Scientist: The target is 16S rRNA (guanine(966)-N(2))-methyltransferase RsmD from a Thermoanaerobaculia bacterium.

Target sequence: MRIEAGELKGRAVAVPPGARPTEGRVRGALLSIWSERLPDARFLDLFAASGAVGLEALSRGALEAVFVESGREACKVLERNLRLAPAGATRLVRLAVPEALGALAAAGERFDLVFADPPYAWTVTEVFLNGVAAILATGGELALEHSRRVRPPESGGGLVRREARRYGESALAFYAREP

Starting minibinder: MSKEILEKKIKKNAKDLEDFQKRYKEAAKKFDEARERGDKEGRRAAFAVMNEASSVIIFLVERIKALKKALKEAQ

In silico complex, binder last:
Amino acid sequence: MRIEAGELKGRAVAVPPGARPTEGRVRGALLSIWSERLPDARFLDLFAASGAVGLEALSRGALEAVFVESGREACKVLERNLRLAPAGATRLVRLAVPEALGALAAAGERFDLVFADPPYAWTVTEVFLNGVAAILATGGELALEHSRRVRPPESGGGLVRREARRYGESALAFYAREP
Amino acid sequence: MSKEILEKKIKKNAKDLEDFQKRYKEAAKKFDEARERGDKEGRRAAFAVMNEASSVIIFLVERIKALKKALKEAQ
């Protein structure tokens, strides 16, 4: 797959064996929706796999992208892909998502934009939303990709599902803190 | 390893964790201030400190978890 726009446009991104990559239509739509928020944003790519979404965010003006991935083979591929990014713009957190959210919260880290594309077998719960809430910056937003066959929680951790967009067999759900 | 030794290690690592959390917070404040005044060099410098501190914090959090697990198993 290739970066679709921005400073890294056209650069090839390798996909780990057995990974379900985020569909290019979904990736493009997400980053178009966030286009005015991406400049100077801190971006978090949960369930990063190849890192394509976080790398696209950097290509389109994000200041930093942090990538969470726990699989050994996926991390090897991800590290290679991250070499496309400017020095110091990326960081890989080699933990499963629940542990990573806890560790990032313990560090006091805050992110403006958070993307999650869990494997379809991974159940999104209010506990997950609590973890994301702990690391969202003021005005920050979570985008969750999920199967159309799944109905993610309406709320959790003070985050409320504000909007959903459908893209064939996939959907994006957007969560933010209530004002 | 004895329960007493494990407890001392947990306490030491928790103190180190607190120190790096303070370092991160201070660097994050400098980052925000540099960003507001348009100081790209200051922002980048603060960001590097934030990344280094965060890496240590993540390591310490995982180490403390392992020590607490070992302590529970020693009981």
């Amino acid at each position: 797959m290739r970066i679709e726009a921005g400073e890294l446009k056209g650069r090839a991104v390798a996909v780990p064996p057995g990974a379900r990559p985020t569909e290019g239509r979904v990736r493009g739509a997400l980053l178009s929706i966030w286009s005015e928020r991406l400049p100077d944003a801190r971006f978090l790519d949960l369930f990063a796999a190849s890192g394509a979404v976080g790398l696209e965010a950097l290509s389109r003006g994000a200041l930093e992208a942090v990538f969470v991935e726990s699989g050994r083979e996926a991390c090897k591929v991800l590290e290679r892909n991250l070499r496309l990014a400017p020095a110091g713009a990326t960081r890989l957190v080699r933990l499963a998502v629940p542990e990573a959210l806890g560790a990032l919260a313990a560090a006091g880290e805050r992110f403006d934009l958070v993307f999650a594309d869990p494997p379809y077998a991974w159940t999104v719960t209010e506990v997950f939303l609590n973890g994301v809430a702990a690391i969202l910056a003021t005005g920050g937003e979570l985008a969750l990709e999920h199967s159309r066959r799944v109905r993610p929680p309406e709320s959790g951790g003070g985050l409320v599902r504000r909007e959903a967009r459908r893209y064939g067999e996939s959907a994006l759900a957007f969560y933010a803190r209530e004002p | 390893m004895s329960k007493e030794i494990l407890e001392k290690k947990i306490k030491k690592n928790a103190k180190d964790l607190e120190d790096f959390q303070k370092r991160y917070k201070e660097a994050a404040k400098k980052f925000d201030e540099a960003r507001e005044r348009g100081d790209k060099e200051g922002r980048r410098a603060a960001f590097a400190v934030m990344n280094e501190a965060s890496s240590v914090i993540i390591f310490l959090v995982e180490r403390i978890k392992a020590l607490k697990k070992a302590l529970k198993e020693a009981q």

All structures and binding outcomes here are computed, and none is measured.

The first step changes the binder's tyrosine 24 to lysine. Tyr24 hydrogen-bonds to the target's Arg42 and rests against Ala107 and Glu109. What happens?

Colleague: Predicted affinity decreases, so the starting design remains the running best. The variant cannot be placed reliably on the target, so blaming the lost ring is only a guess.

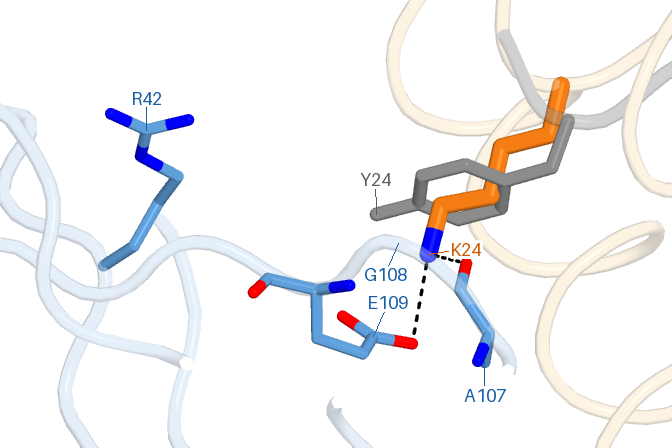
Tyrosine 24 to lysine, with the old side chain gray, the new one orange, and target Arg42, Ala107, Gly108 and Glu109 blue. Only one of the repeated predictions is pictured each time, with dashes for its possible hydrogen bonds; the discussion ignores those that don't recur across predictions.

Scientist: The binder's Ile58 sits against target Ala103. What about isoleucine 58 to valine?

Colleague: It is predicted to bind worse, and Ile58 stays. Again the binding geometry is uncertain, though valine may be too short to fill the same space.

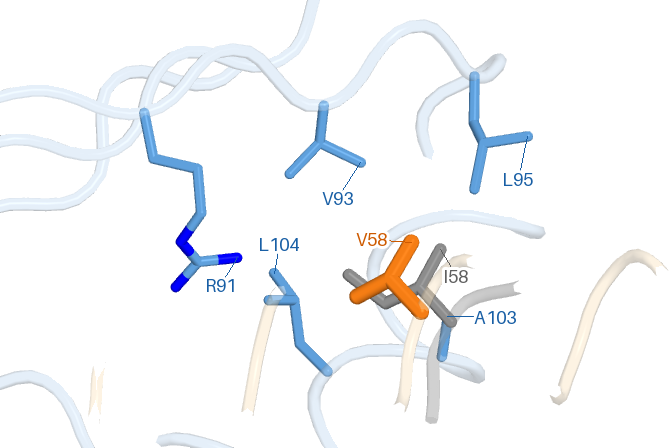
Isoleucine 58 to valine, with target Val93, Leu95, Ala103 and Leu104.

Scientist: Binder Asn51 only grazes the target's Glu64, Gly88 and Arg91. How does asparagine 51 to alanine fare?

Colleague: The mutation is predicted to stabilize the complex and joins the running best. Ala51 just brushes Arg91, while binder Tyr24 gains a hydrogen bond to target Glu109. Alanine favors helices, and removing a poorly paired amide may also help.

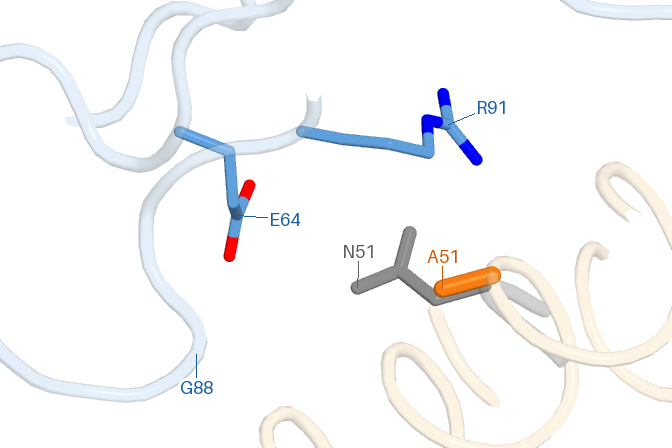
Asparagine 51 to alanine, with target Glu64, Gly88 and Arg91.

Scientist: Also on the binder's second helix, Phe47 lies against target Glu64. What does phenylalanine 47 to methionine do?

Colleague: Predicted affinity increases greatly, making this the running best. Met47 touches target Leu63 as well as Glu64. A flexible hydrophobic chain probably fits this patch more closely than a rigid ring.

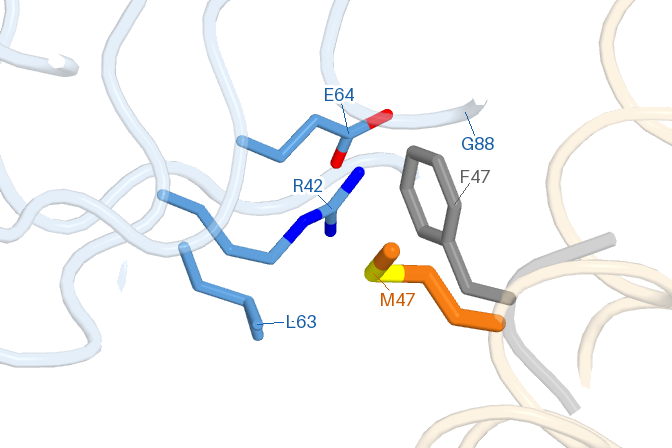
Phenylalanine 47 to methionine, with target Arg42, Leu63 and Glu64.

Scientist: The next step pairs tyrosine 24 to glutamine with methionine 47 to tyrosine. Tyr24 now lies along target Ala107, Gly108 and Glu109, hydrogen-bonding to the last, and Met47 covers Leu63 and Glu64. What is the result?

Colleague: Together they are predicted to destabilize the complex, and neither is kept. Gln24 hydrogen-bonds to the Ala107 backbone but leaves Glu109. Tyr47 hydrogen-bonds to target Glu64 and Arg91, and binder Arg35 ends up near the like-charged target Arg42. The new bonds may not repay a poorer fit, but either mutation could be responsible.

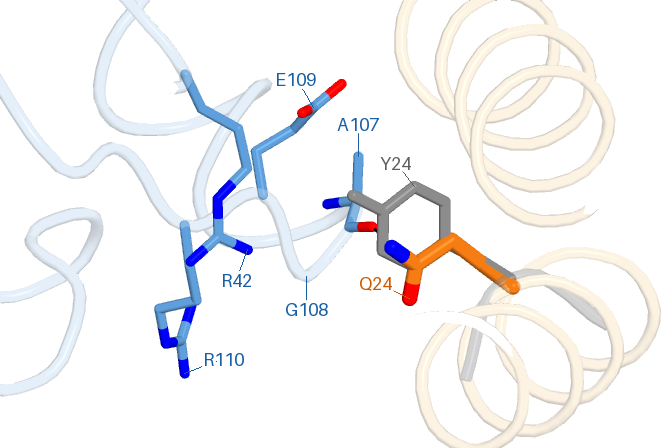
Tyrosine 24 to glutamine, with target Ala107, Gly108 and Glu109.

Scientist: On the binder's first helix, Gln21 hydrogen-bonds to the backbone of target Ala106, beside Tyr24's patch. What about glutamine 21 to methionine with tyrosine 24 to arginine?

Colleague: That design is predicted to bind far worse and is dropped. Met21 hardly reaches Ala106, and binder Ile57 loses its contact there. Arg24 forms a salt bridge with target Glu109 and hydrogen-bonds to the Ala107 and Gly108 backbone. These apparently cannot replace the amide and the ring, though their separate costs are unknown.

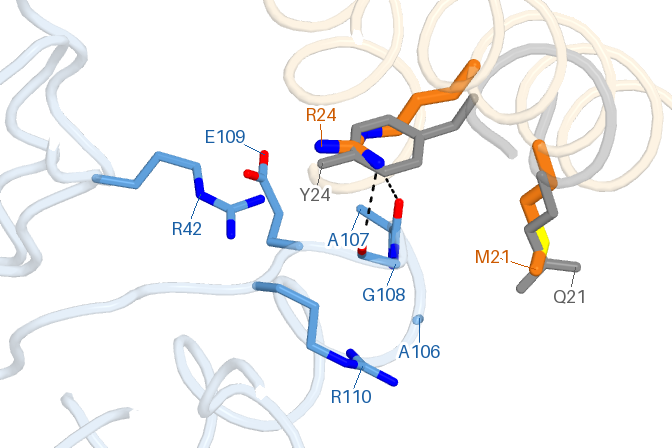
Glutamine 21 to methionine and tyrosine 24 to arginine, with target Ala106, Ala107, Gly108 and Glu109.

Scientist: Binder Tyr24 and Ser54 both hydrogen-bond to target Glu109. What if tyrosine 24 to arginine comes with serine 54 to lysine?

Colleague: Predicted affinity decreases sharply, so the running best stands. The binder shifts, Arg24 has no lasting partner, and Gln21 loses its backbone bond. Lys54 forms a salt bridge with target Glu64 but presses against the positive Arg91. Repulsion and the shift may both contribute, without singling out either mutation.

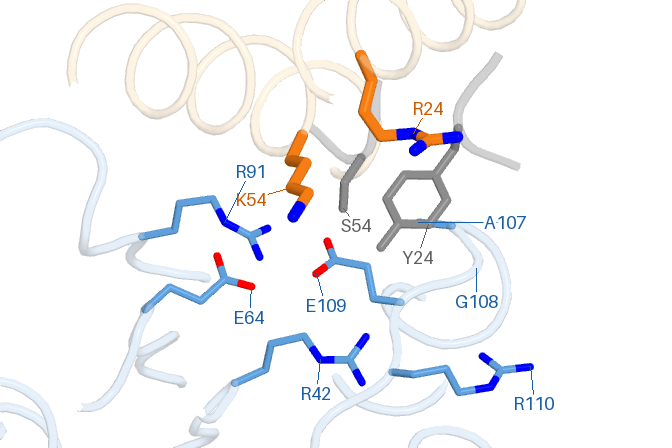
Serine 54 to lysine and tyrosine 24 to arginine, with target Glu64, Arg91 and Glu109.

Scientist: Binder Ala51 now rests on target Arg91. What comes of alanine 51 to aspartate?

Colleague: Predicted affinity is about the same, and alanine stays. Asp51 makes a salt bridge with Arg91 but sits near the target's negative Glu64, so attraction and repulsion may cancel.

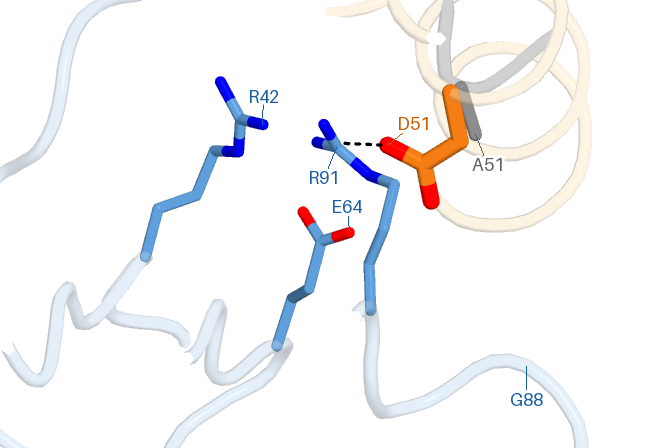
Alanine 51 to aspartate, with target Glu64, Gly88 and Arg91.

Scientist: Binder Arg35 hydrogen-bonds to the backbone of target Asp40, while Tyr24 covers Ala107 through Glu109. How about tyrosine 24 to threonine plus arginine 35 to histidine?

Colleague: The pair is predicted to bind worse and is set aside. Thr24 bonds to the Ala107 backbone without the ring's packing, and His35 makes no persistent contact. Both side chains may be too short for their jobs.

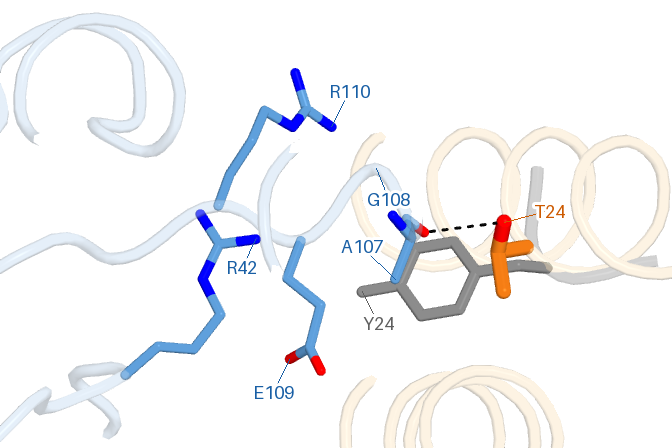
Tyrosine 24 to threonine, with target Ala107, Gly108 and Glu109.

Scientist: And glutamine 21 to tryptophan, where the binder hydrogen-bonds to the backbone of target Ala106?

Colleague: It is predicted to destabilize the complex severely, so Gln21 remains. No dependable bound arrangement emerges. Possibly the bulky ring cannot fit where the slim amide does.

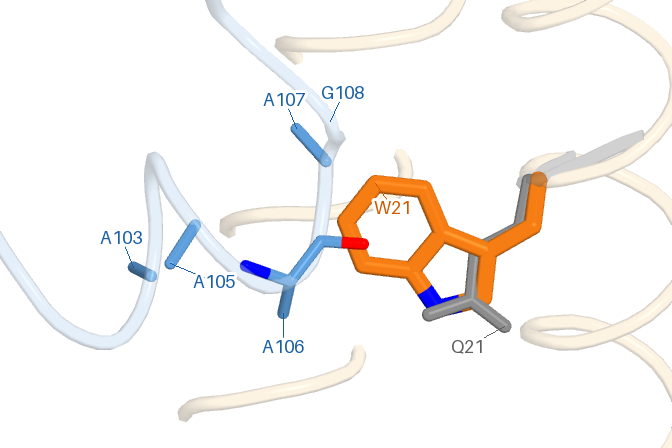
Glutamine 21 to tryptophan, overlaid on the earlier design's pose, with target Ala105, Ala106 and Ala107.

Scientist: What does arginine 35 to histidine do alone, given that Arg35 bonds to the target's Asp40 backbone?

Colleague: Predicted affinity decreases, and arginine is retained. His35 has no stable hold on the target, and binder Tyr24 switches its hydrogen bond from target Glu109 to Arg42. This step isolates the mutation and suggests that arginine's reach matters.

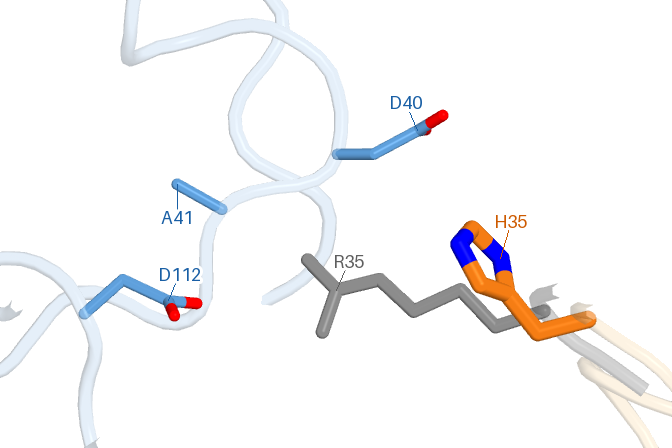
Arginine 35 to histidine, with target Asp40, Ala41 and Asp112.

Scientist: Binder Glu62 leans on target Leu95. What follows from glutamate 62 to isoleucine?

Colleague: It is predicted to bind about equally well and is not adopted. Ile62 still touches Leu95, while binder Val61 loses contact with target Ala103. A more hydrophobic side chain seems to offer no net gain.

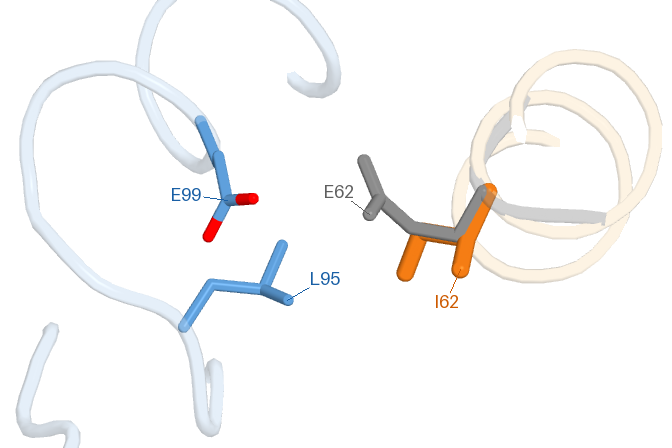
Glutamate 62 to isoleucine, with target Leu95 and Glu99.

Scientist: Binder Arg43 forms a salt bridge with target Asp40 and touches Leu63, and Tyr24 hydrogen-bonds to Glu109. What about tyrosine 24 to phenylalanine with arginine 43 to methionine?

Colleague: This design is predicted to bind better, and both mutations enter the running best. Phe24 keeps the packing along Ala107, Gly108 and Glu109. Met43 only skims Asp40 and Leu63, while binder Lys40 takes over the salt bridge to target Asp40. The tyrosine hydroxyl looks dispensable here, but neither mutation can be credited alone.

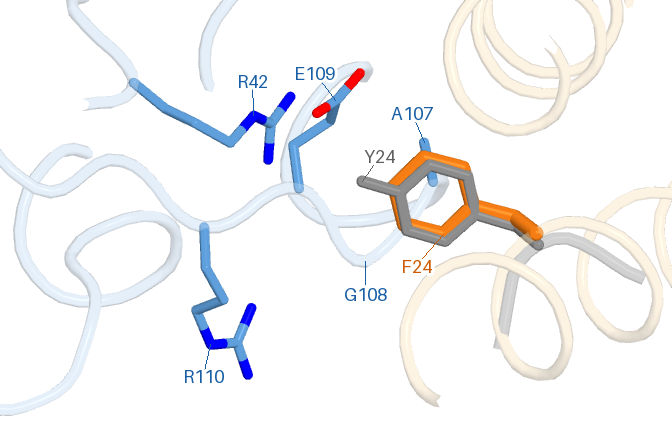
Tyrosine 24 to phenylalanine, with target Ala107, Gly108 and Glu109.

Scientist: Neither Lys22 nor Ser55 of the binder consistently touches the target. What happens with lysine 22 to alanine and serine 55 to aspartate?

Colleague: Predicted affinity hardly changes, and neither is carried forward. Ala22 stays out of contact and Asp55 only brushes target Arg91, probably too lightly to matter.

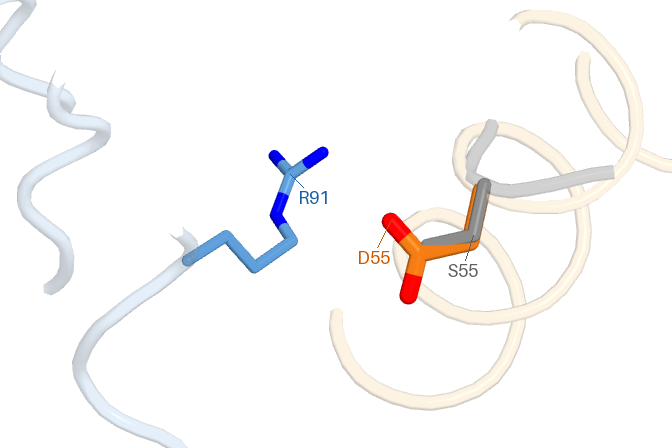
Serine 55 to aspartate, with target Arg91.

Scientist: And glutamate 36 to alanine with glutamate 62 to valine? Binder Glu36 has no regular target partner, and Glu62 meets target Leu95.

Colleague: The complex is predicted to be about as stable, so the running best holds. Ala36 remains unengaged, and Val62 keeps the Leu95 contact. As with isoleucine, position 62 appears tolerant.

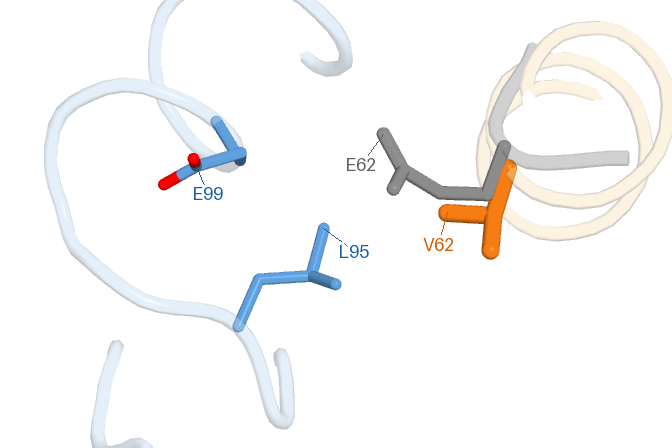
Glutamate 62 to valine, with target Leu95 and Glu99.

Scientist: What about alanine 51 to tyrosine, where the binder rests on target Arg91?

Colleague: Predicted affinity decreases steeply, and Ala51 stays. Tyr51 hydrogen-bonds to target Glu64 and lies against it and Arg91, while binder Phe31 loses contact with target Arg42. The contacts alone do not explain so large a drop, though the ring may crowd the interface.

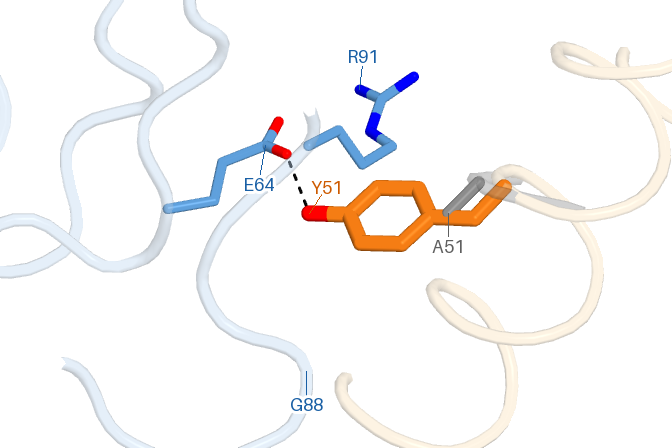
Alanine 51 to tyrosine, with target Glu64, Gly88 and Arg91.

Scientist: Which design is best overall?

Colleague: The one combining asparagine 51 to alanine, phenylalanine 47 to methionine, tyrosine 24 to phenylalanine and arginine 43 to methionine. It is predicted to bind far better than the start, with a confidently modelled interface.

Its sequence: MSKEILEKKIKKNAKDLEDFQKRFKEAAKKFDEARERGDKEGMRAAMAVMAEASSVIIFLVERIKALKKALKEAQ

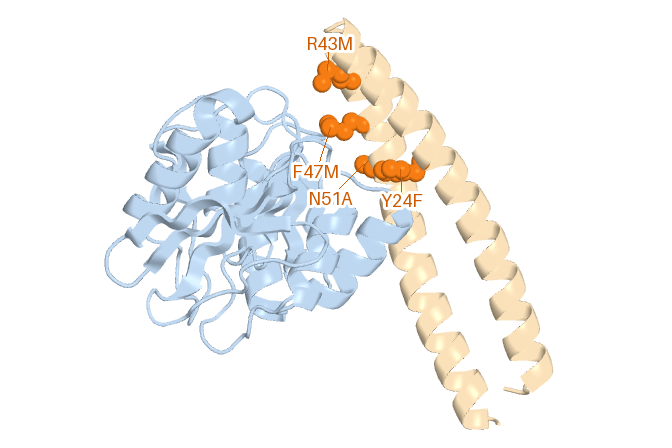
The whole final complex, with the target pale blue, the binder pale orange, and side chains that differ from the start as orange spheres.

Scientist: What does this target want from a binder?

Colleague: On the binder's first helix, the predictions favor an aromatic ring at 24 along target Ala107 through Glu109. They also favor side chains that reach the target's backbone: Gln21 to Ala106, and Arg35 to Asp40. In the best design, Arg35 additionally pairs with target Asp112, and Phe31, never varied, covers target Arg42 and Leu63.

On the second helix, they favor flexible, hydrophobic methionine at 47 against target Leu63 and Glu64, a small residue such as alanine at 51 beside Arg91, and isoleucine over valine at 58 against Val93 and Ala103. Binder Ser54 hydrogen-bonds to target Arg91 and Glu109, binder Lys40 pairs with target Asp40, and binder Ile57 and Val61 meet target Ala107 and Ala103, though no step isolates these roles. Position 62 accepts glutamate, isoleucine or valine.

The predictions argue against bulky rings at 21 and 51, phenylalanine at 47, histidine at 35 and lysine at 24. Evidence against other nonaromatic residues at 24, tyrosine at 47 and lysine at 54 comes only from paired mutations. Because the target's Glu64 and Arg91 lie close together, a charge that attracts one risks repelling the other, and an added hydrogen bond or salt bridge is no guarantee of higher predicted affinity.